# Nanobody mutations against a halobacterial Protein NO VEIN C-terminal domain

The target is a Protein NO VEIN C-terminal domain-containing protein from Halobacteria: MSRSSNASRYGSLAEKYLADERGLVLDGQHTSWCDARFQNGTPVEIKSAMVSTGYFQIYRKYHEKLREAGGWYGFVVYREHGDEIRVLKTRMTRPSRLPLQSLWSPTGGHRDSEKAKISFSEICCD

The starting binder is a 113-residue nanobody (VHH): DVQLQASGGGSVQAGGSLRLSCVASQNILLFIKLGWYRQVPGSQRERVALIYEEVFAYAGSVEGRFTISRDNAKNSIYLQMNNLKPEDSAVYYCRAQRRSAYWGQGTQVTVSS

The two are predicted to dock like this:
């Protein structure tokens, strides 16, 4: 079983869990720029990560699109165990509440693909 | 119709362990969600642990101390409770959900300091 295959599966499980918990509609065909929406259409970008990773990656292009659309992030922290995951924490937050101003950096040599790594502690705990 | 029979409650001193069991009258593979809830008189029933297909989730107050599991051959759901605290004292209910949700009758857990 490849590492890439397991990571994709874990992400899908985390998305399914969050969508069920928060009443989100997932974009199963991946035909829109965001992963999910509330029932009223408000977009939600779902980010999940293993607890051992310690951070989420956020791309500036999609962050700004989400902010302009009045959308939300849905964060999921989990621990993996074989084919299963254990969800440790979830958080819904607005893009404007994330302290990303000083964290943007170019991806390789491409300036239009800036990203930020934001630690789990910056997103706030309980 | 689905019947759930909960058992395994009792009295224990703080730091102790208990294992709750819940036996279903139907094949538990038919249910999308399996869980344990608890309730203190006068309070809302709170979810303690959940199995949602391959996803496991726990209330923060029990994280690292409680473990939900299932035994498909015995149509049973378990809750292993370690390092029990007085605040864990409650009636514990198992729940199984397909389209509708079904509840066990509850089993009392009492933790004394």

The site combines a helical face of the target (Leu13, Lys16, Tyr17, Asp20, Glu21) with a stretch that is mostly strand (Asp83 to Leu88). The nanobody's CDR2 pairs backbone to backbone with that strand and rests side chains on the helix, flanked by salt bridges from CDR1 and the framework. Numbering is sequential along each chain, not Kabat or IMGT.

All structures and outcomes here are model predictions, untested by experiment. Each variant is made from, and compared with, the working design, meaning the best so far.

## The strand edge and the CDR1 salt bridge

The first variant is F56K. The binder's Phe56 lies against target Glu84 and makes backbone hydrogen bonds with Ile85 and Val87. The modeled complex suggests that F56K loosens binding, so Phe56 stays. Lysine keeps the backbone bonds and forms a salt bridge with Glu84, but an exposed charge pair is probably worth less here than the ring's packing.

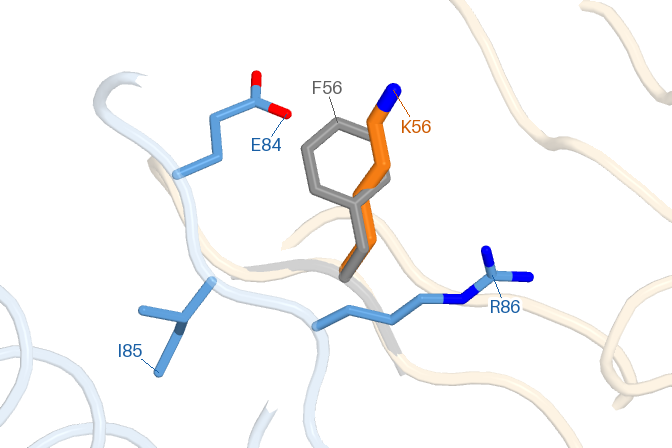
F56K beside target Glu84, Ile85 and Arg86, with the old side chain gray, the new one orange and target residues blue. Here and below, any dashes link polar atoms that lie close in one sampled model; the discussion ignores those that don't recur across predictions.

K33L replaces the CDR1 lysine that pairs with target Asp20. Predicted affinity after K33L is greatly reduced, and the mutation is dropped. The model cannot place this variant reliably. Leucine offers the carboxylate no partner, which may explain the loss.

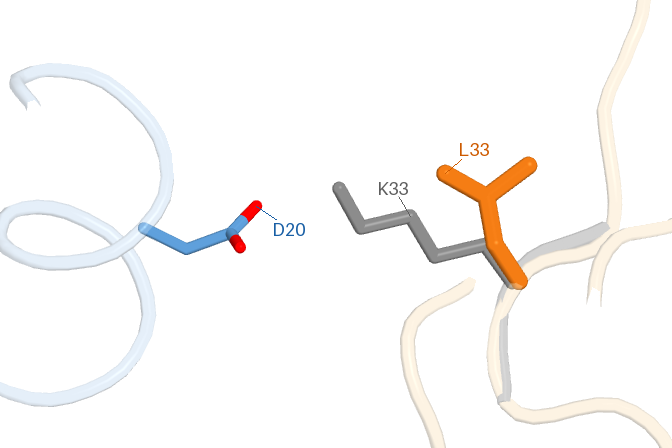
K33L near target Asp20, laid onto the earlier design's pose.

K33F+E54L changes that lysine along with the binder's Glu54, which forms a salt bridge with target Arg9, touches Leu13 and Glu84, and bonds to Ile85 through its backbone. The computed call is that binding is sharply down, so the pair is set aside. Phe33 rests against Asp20, Leu54 keeps the Leu13, Glu84 and Ile85 contacts, and the binder's Glu63 picks up target Leu88. Both mutated positions lose their salt bridges, and this variant cannot apportion the blame.

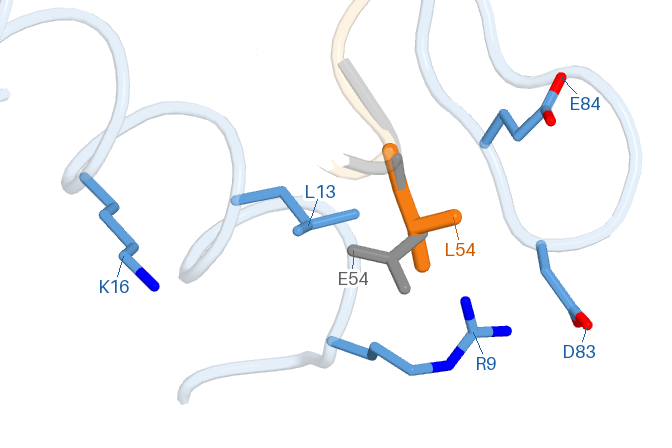
E54L among target Arg9, Leu13, Lys16, Asp83 and Glu84.

## Around target Tyr17 and Asp20

L50I alters a CDR2 leucine that only grazes target Tyr17. This one is flagged as probably looser than the working design in the model, and Leu50 stays. Ile50 does sit against Tyr17, and the binder's Val55 gains target Val87, so the contacts do not explain the result.

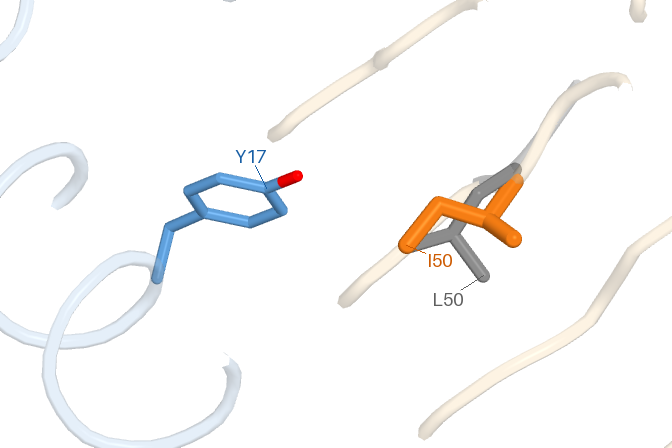
L50I next to target Tyr17.

A57V enlarges the binder's Ala57, which also rests on target Tyr17. The modeled complex suggests that A57V tightens binding, and it becomes the working design. Valine keeps Tyr17 and also reaches target Val87. Its two extra methyl groups likely fill a small hydrophobic gap between helix and strand.

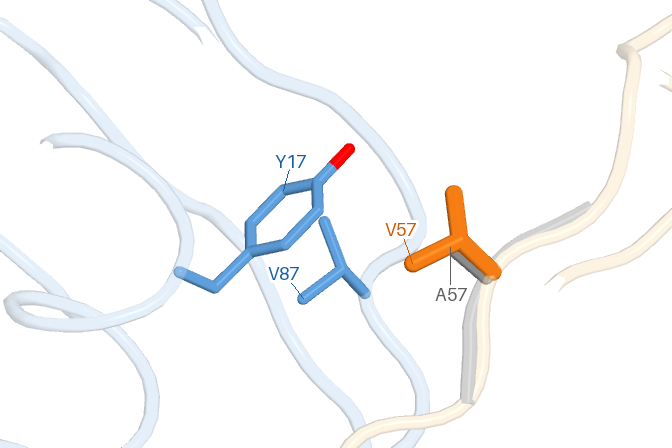
A57V with target Tyr17 and Val87.

K33F now appears alone, replacing the binder's salt-bridge partner for target Asp20. Predicted affinity is far lower, so Lys33 remains. No dependable pose emerges. Two different hydrophobic replacements have now fared badly, which points to a need for the charge and suggests that K33F could account for the earlier double mutant's loss.

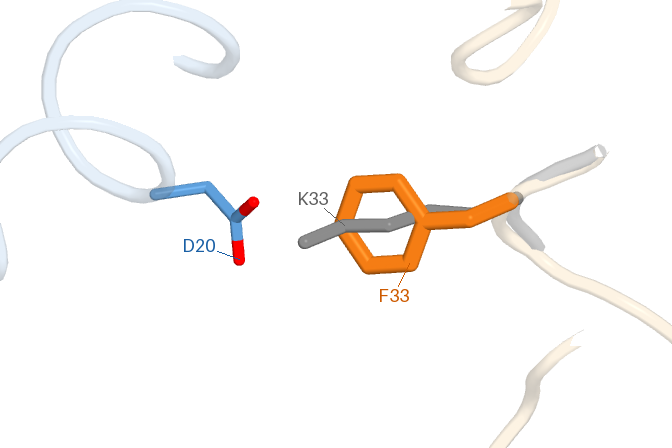
K33F near target Asp20, laid onto the earlier design's pose.

Y52H changes the binder tyrosine that lies across target Lys16, Tyr17 and Asp20. The predicted call for Y52H: binding is strongly down, and it is not kept. Its docking is uncertain. Histidine is aromatic but smaller and more polar, so it probably covers this patch of helix poorly.

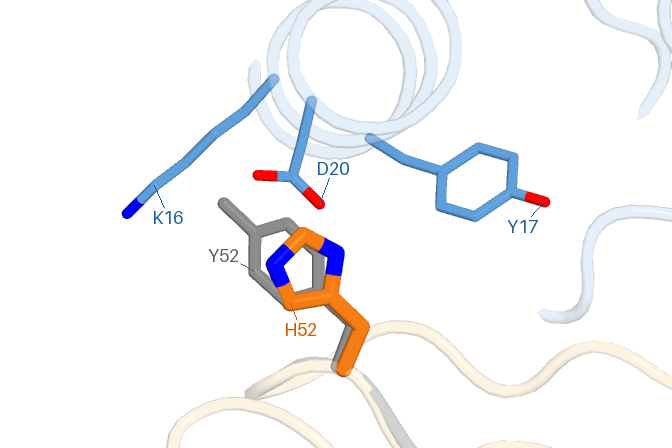
Y52H with target Lys16, Tyr17 and Asp20.

## Along the CDR2 strand

Y58L removes the binder ring that leans on target Arg86. The model flags it as probably indistinguishable from the working design, which keeps Tyr58. Leu58 has no consistent target contact, and the salt bridge from the binder's Glu63 to Arg86 disappears too. Both contacts with that arginine therefore seem to contribute little.

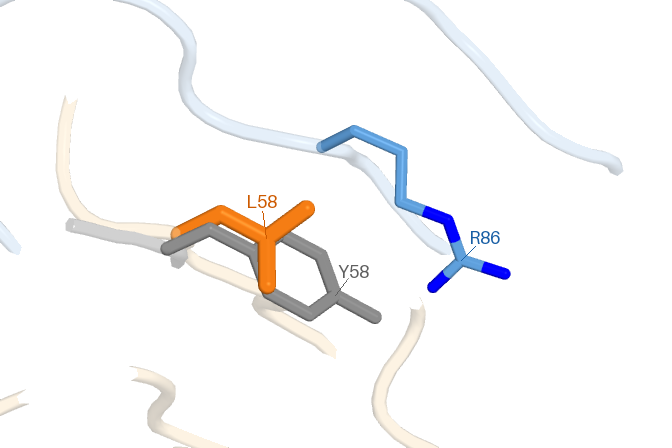
Y58L beside target Arg86.

V57W puts the largest side chain where the binder's valine touches target Tyr17 and Val87. The modeled complex suggests much looser binding, and valine stays. There is no trustworthy pose to inspect, but an indole in a gap that suits valine would plausibly push the paired strands apart.

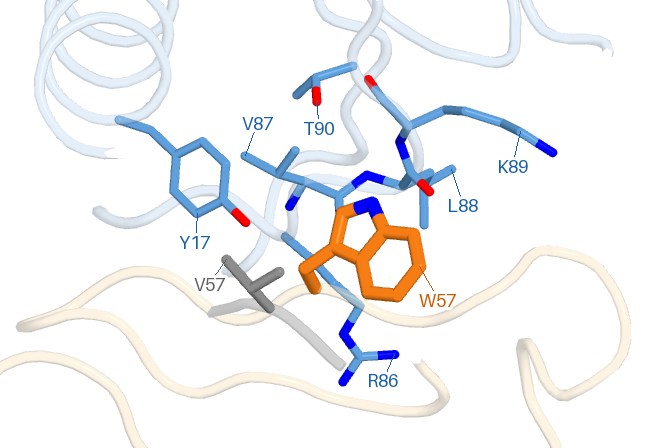
V57W with target Tyr17 and the stretch from Arg86 to Thr90.

E54G strips away the binder side chain that pairs with target Arg9 and touches Leu13 and Glu84. Predicted affinity is essentially unchanged, and Glu54 is retained. Only the backbone hydrogen bond to Ile85 survives. The glutamate apparently gives little net benefit, perhaps because its proximity to the target's acidic Asp83 and Glu84 offsets the salt bridge.

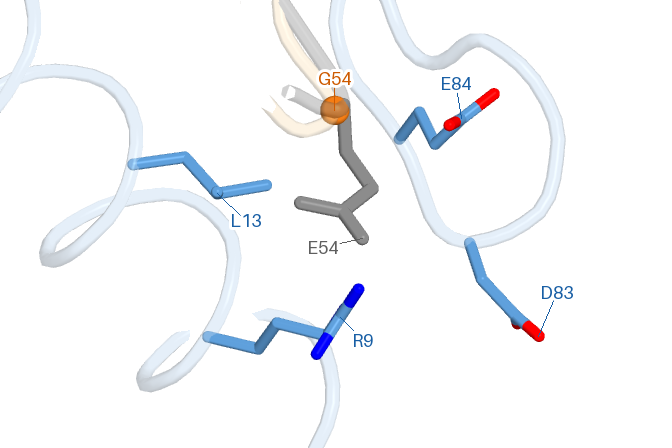
E54G with target Arg9, Leu13, Asp83 and Glu84.

Y52H+V57I changes both the binder's ring over target Lys16, Tyr17 and Asp20 and its valine against Tyr17 and Val87. The computed call is that binding is far down, and neither mutation is adopted. The complex cannot be modeled with confidence. Y52H alone already produces such a loss, so this says little about isoleucine at 57.

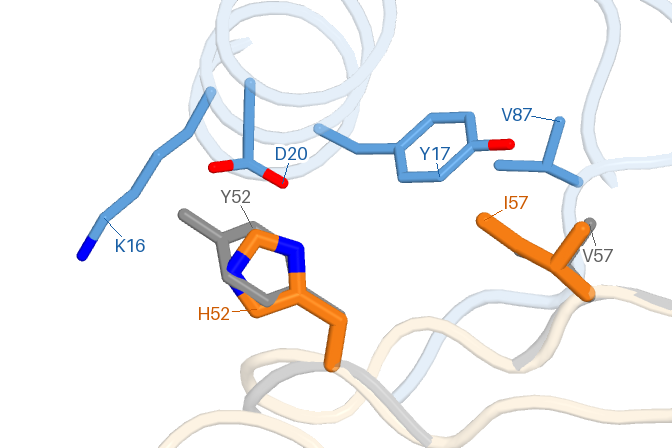
Y52H+V57I near target Lys16, Tyr17, Asp20 and Val87, laid onto the earlier design's pose.

V57Y tries a phenol ring in the binder's slot by target Tyr17 and Val87. The prediction flags it as probably much looser than the working design, so Val57 holds. Again the placement is unreliable. Together with the tryptophan result, this suggests room for a small branched side chain but not a bulky ring.

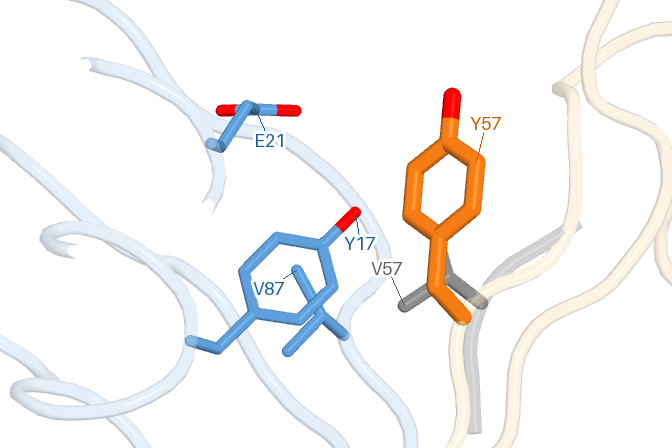
V57Y with target Tyr17, Glu21 and Val87.

L50V+F56W shrinks the binder leucine at the fringe of target Tyr17 and enlarges the phenylalanine that covers Glu84 and pairs with Ile85 and Val87. The modeling suggests that the pair loosens binding considerably, and it is discarded. No clear binding mode results. Valine is beta-branched like the isoleucine tried at 50, and tryptophan may crowd the strand edge, but neither is isolated here.

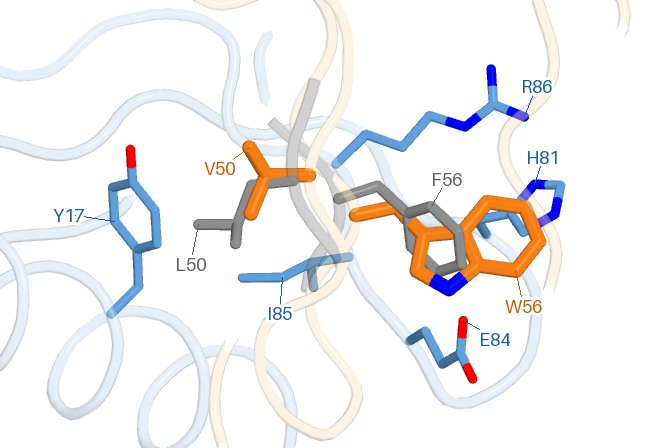
L50V+F56W with target Tyr17, His81, Glu84, Ile85 and Arg86.

K33R+F56G swaps the binder's partner for target Asp20 and deletes its ring over Glu84. Predicted affinity is heavily reduced, and the working design stands. The model settles on no convincing arrangement. Glycine loses the packing and may make the paired strand too flexible, while arginine keeps the charge but changes its reach and shape. Either could be responsible.

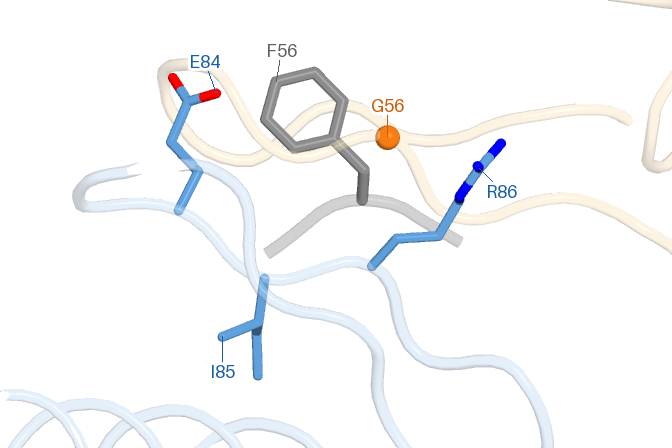
F56G near target Glu84, Ile85 and Arg86, laid onto the earlier design's pose.

## CDR2 positions 52 to 54

Y52D puts a short acid in place of the binder ring spanning target Lys16, Tyr17 and Asp20. The predicted call: binding is steeply down, so the mutation goes no further. This variant also lacks a credible pose. Aspartate might in principle pair with Lys16, but it gives up the broad packing surface and would sit near the like-charged Asp20.

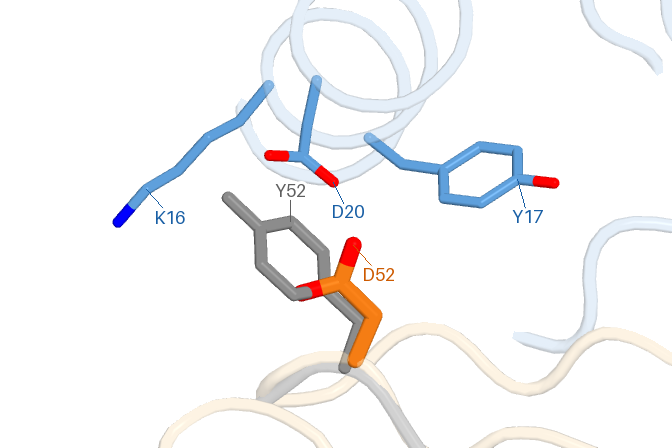
Y52D near target Lys16, Tyr17 and Asp20, laid onto the earlier design's pose.

Y52F+E53S removes the hydroxyl from that same ring and replaces the binder's Glu53, which forms a salt bridge with target Lys16. The model flags the pair as probably tighter, and it becomes the working design, with Val57 carried along. Phe52 keeps all three helix contacts, while Ser53 just brushes target Leu13. The hydroxyl and the salt bridge both seem dispensable. The gain could come from a more hydrophobic ring, from one less acid near an acid-rich site, or from both.

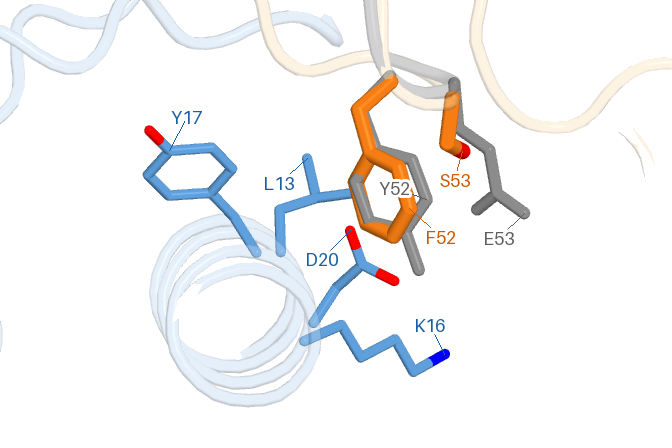
Y52F+E53S with target Leu13, Lys16, Tyr17 and Asp20.

E54L is tried on its own. In this working design, the binder's Glu54 touches target Leu13 and Glu84 and bonds to the Ile85 backbone, but no longer pairs with Arg9. The modeled complex suggests that E54L tightens binding, and it is kept. Leucine preserves those contacts and adds target Asp83. It probably suits Leu13 better and avoids repulsion from the two acids. Since glycine here is neutral, added packing likely matters beyond charge removal. The earlier loss with K33F+E54L now looks attributable mainly to position 33, although the backgrounds differ.

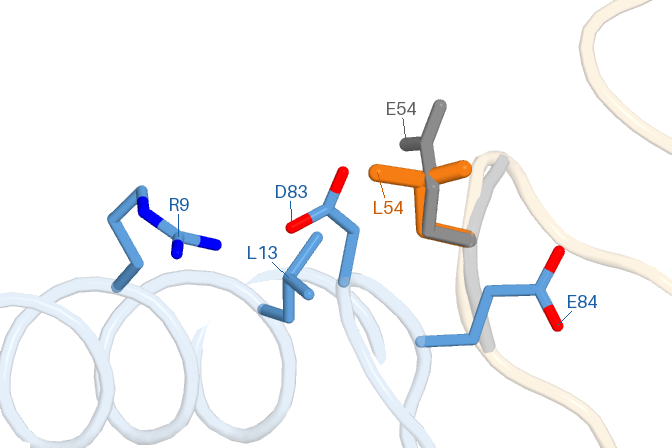
E54L with target Arg9, Leu13, Asp83 and Glu84.

## What this target wants from a binder

The best design overall is Y52F+E53S+E54L+A57V: DVQLQASGGGSVQAGGSLRLSCVASQNILLFIKLGWYRQVPGSQRERVALIFSLVFVYAGSVEGRFTISRDNAKNSIYLQMNNLKPEDSAVYYCRAQRRSAYWGQGTQVTVSS

It has a confidently modeled interface and is predicted to bind far better than the starting nanobody.

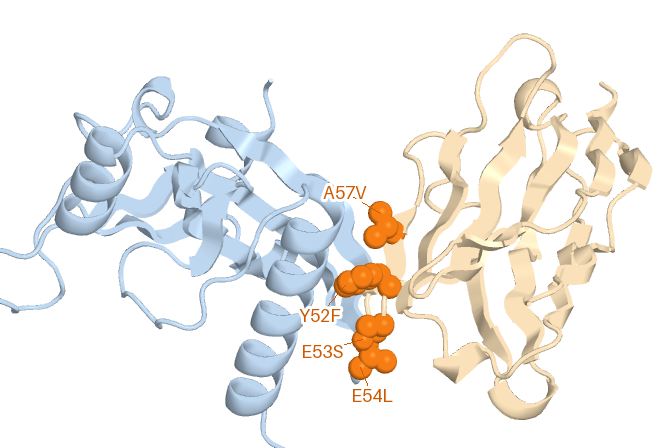
The whole final complex, with the target pale blue, the binder pale orange and side chains that differ from the start as orange spheres.

The predictions favor a binder whose residues 54 and 56 pair by backbone with target Ile85 and Val87, surrounded by hydrophobic side chains of the appropriate size. That means a six-membered aromatic ring at 52 across target Lys16, Tyr17 and Asp20, leucine at 54 against Leu13, and valine at 57 between Tyr17 and Val87. Phenylalanine at 56 and leucine at 50 are worth keeping. The binder's Val55 also contacts both helix and strand, though it is never varied.

Among the charge pairs, the predictions most clearly favor keeping binder Lys33 against target Asp20. Binder Arg47 still pairs with target Glu21, but its importance is untested. The salt bridges from binder positions 53, 54 and 63 appear expendable, as does the ring at 58.

The models disfavor hydrophobic replacements at 33, histidine or aspartate at 52, large aromatics at 57, isoleucine at 50 and lysine at 56. Those last two mutations each add a contact yet weaken predicted binding, so a new contact is not enough reason to keep a mutation.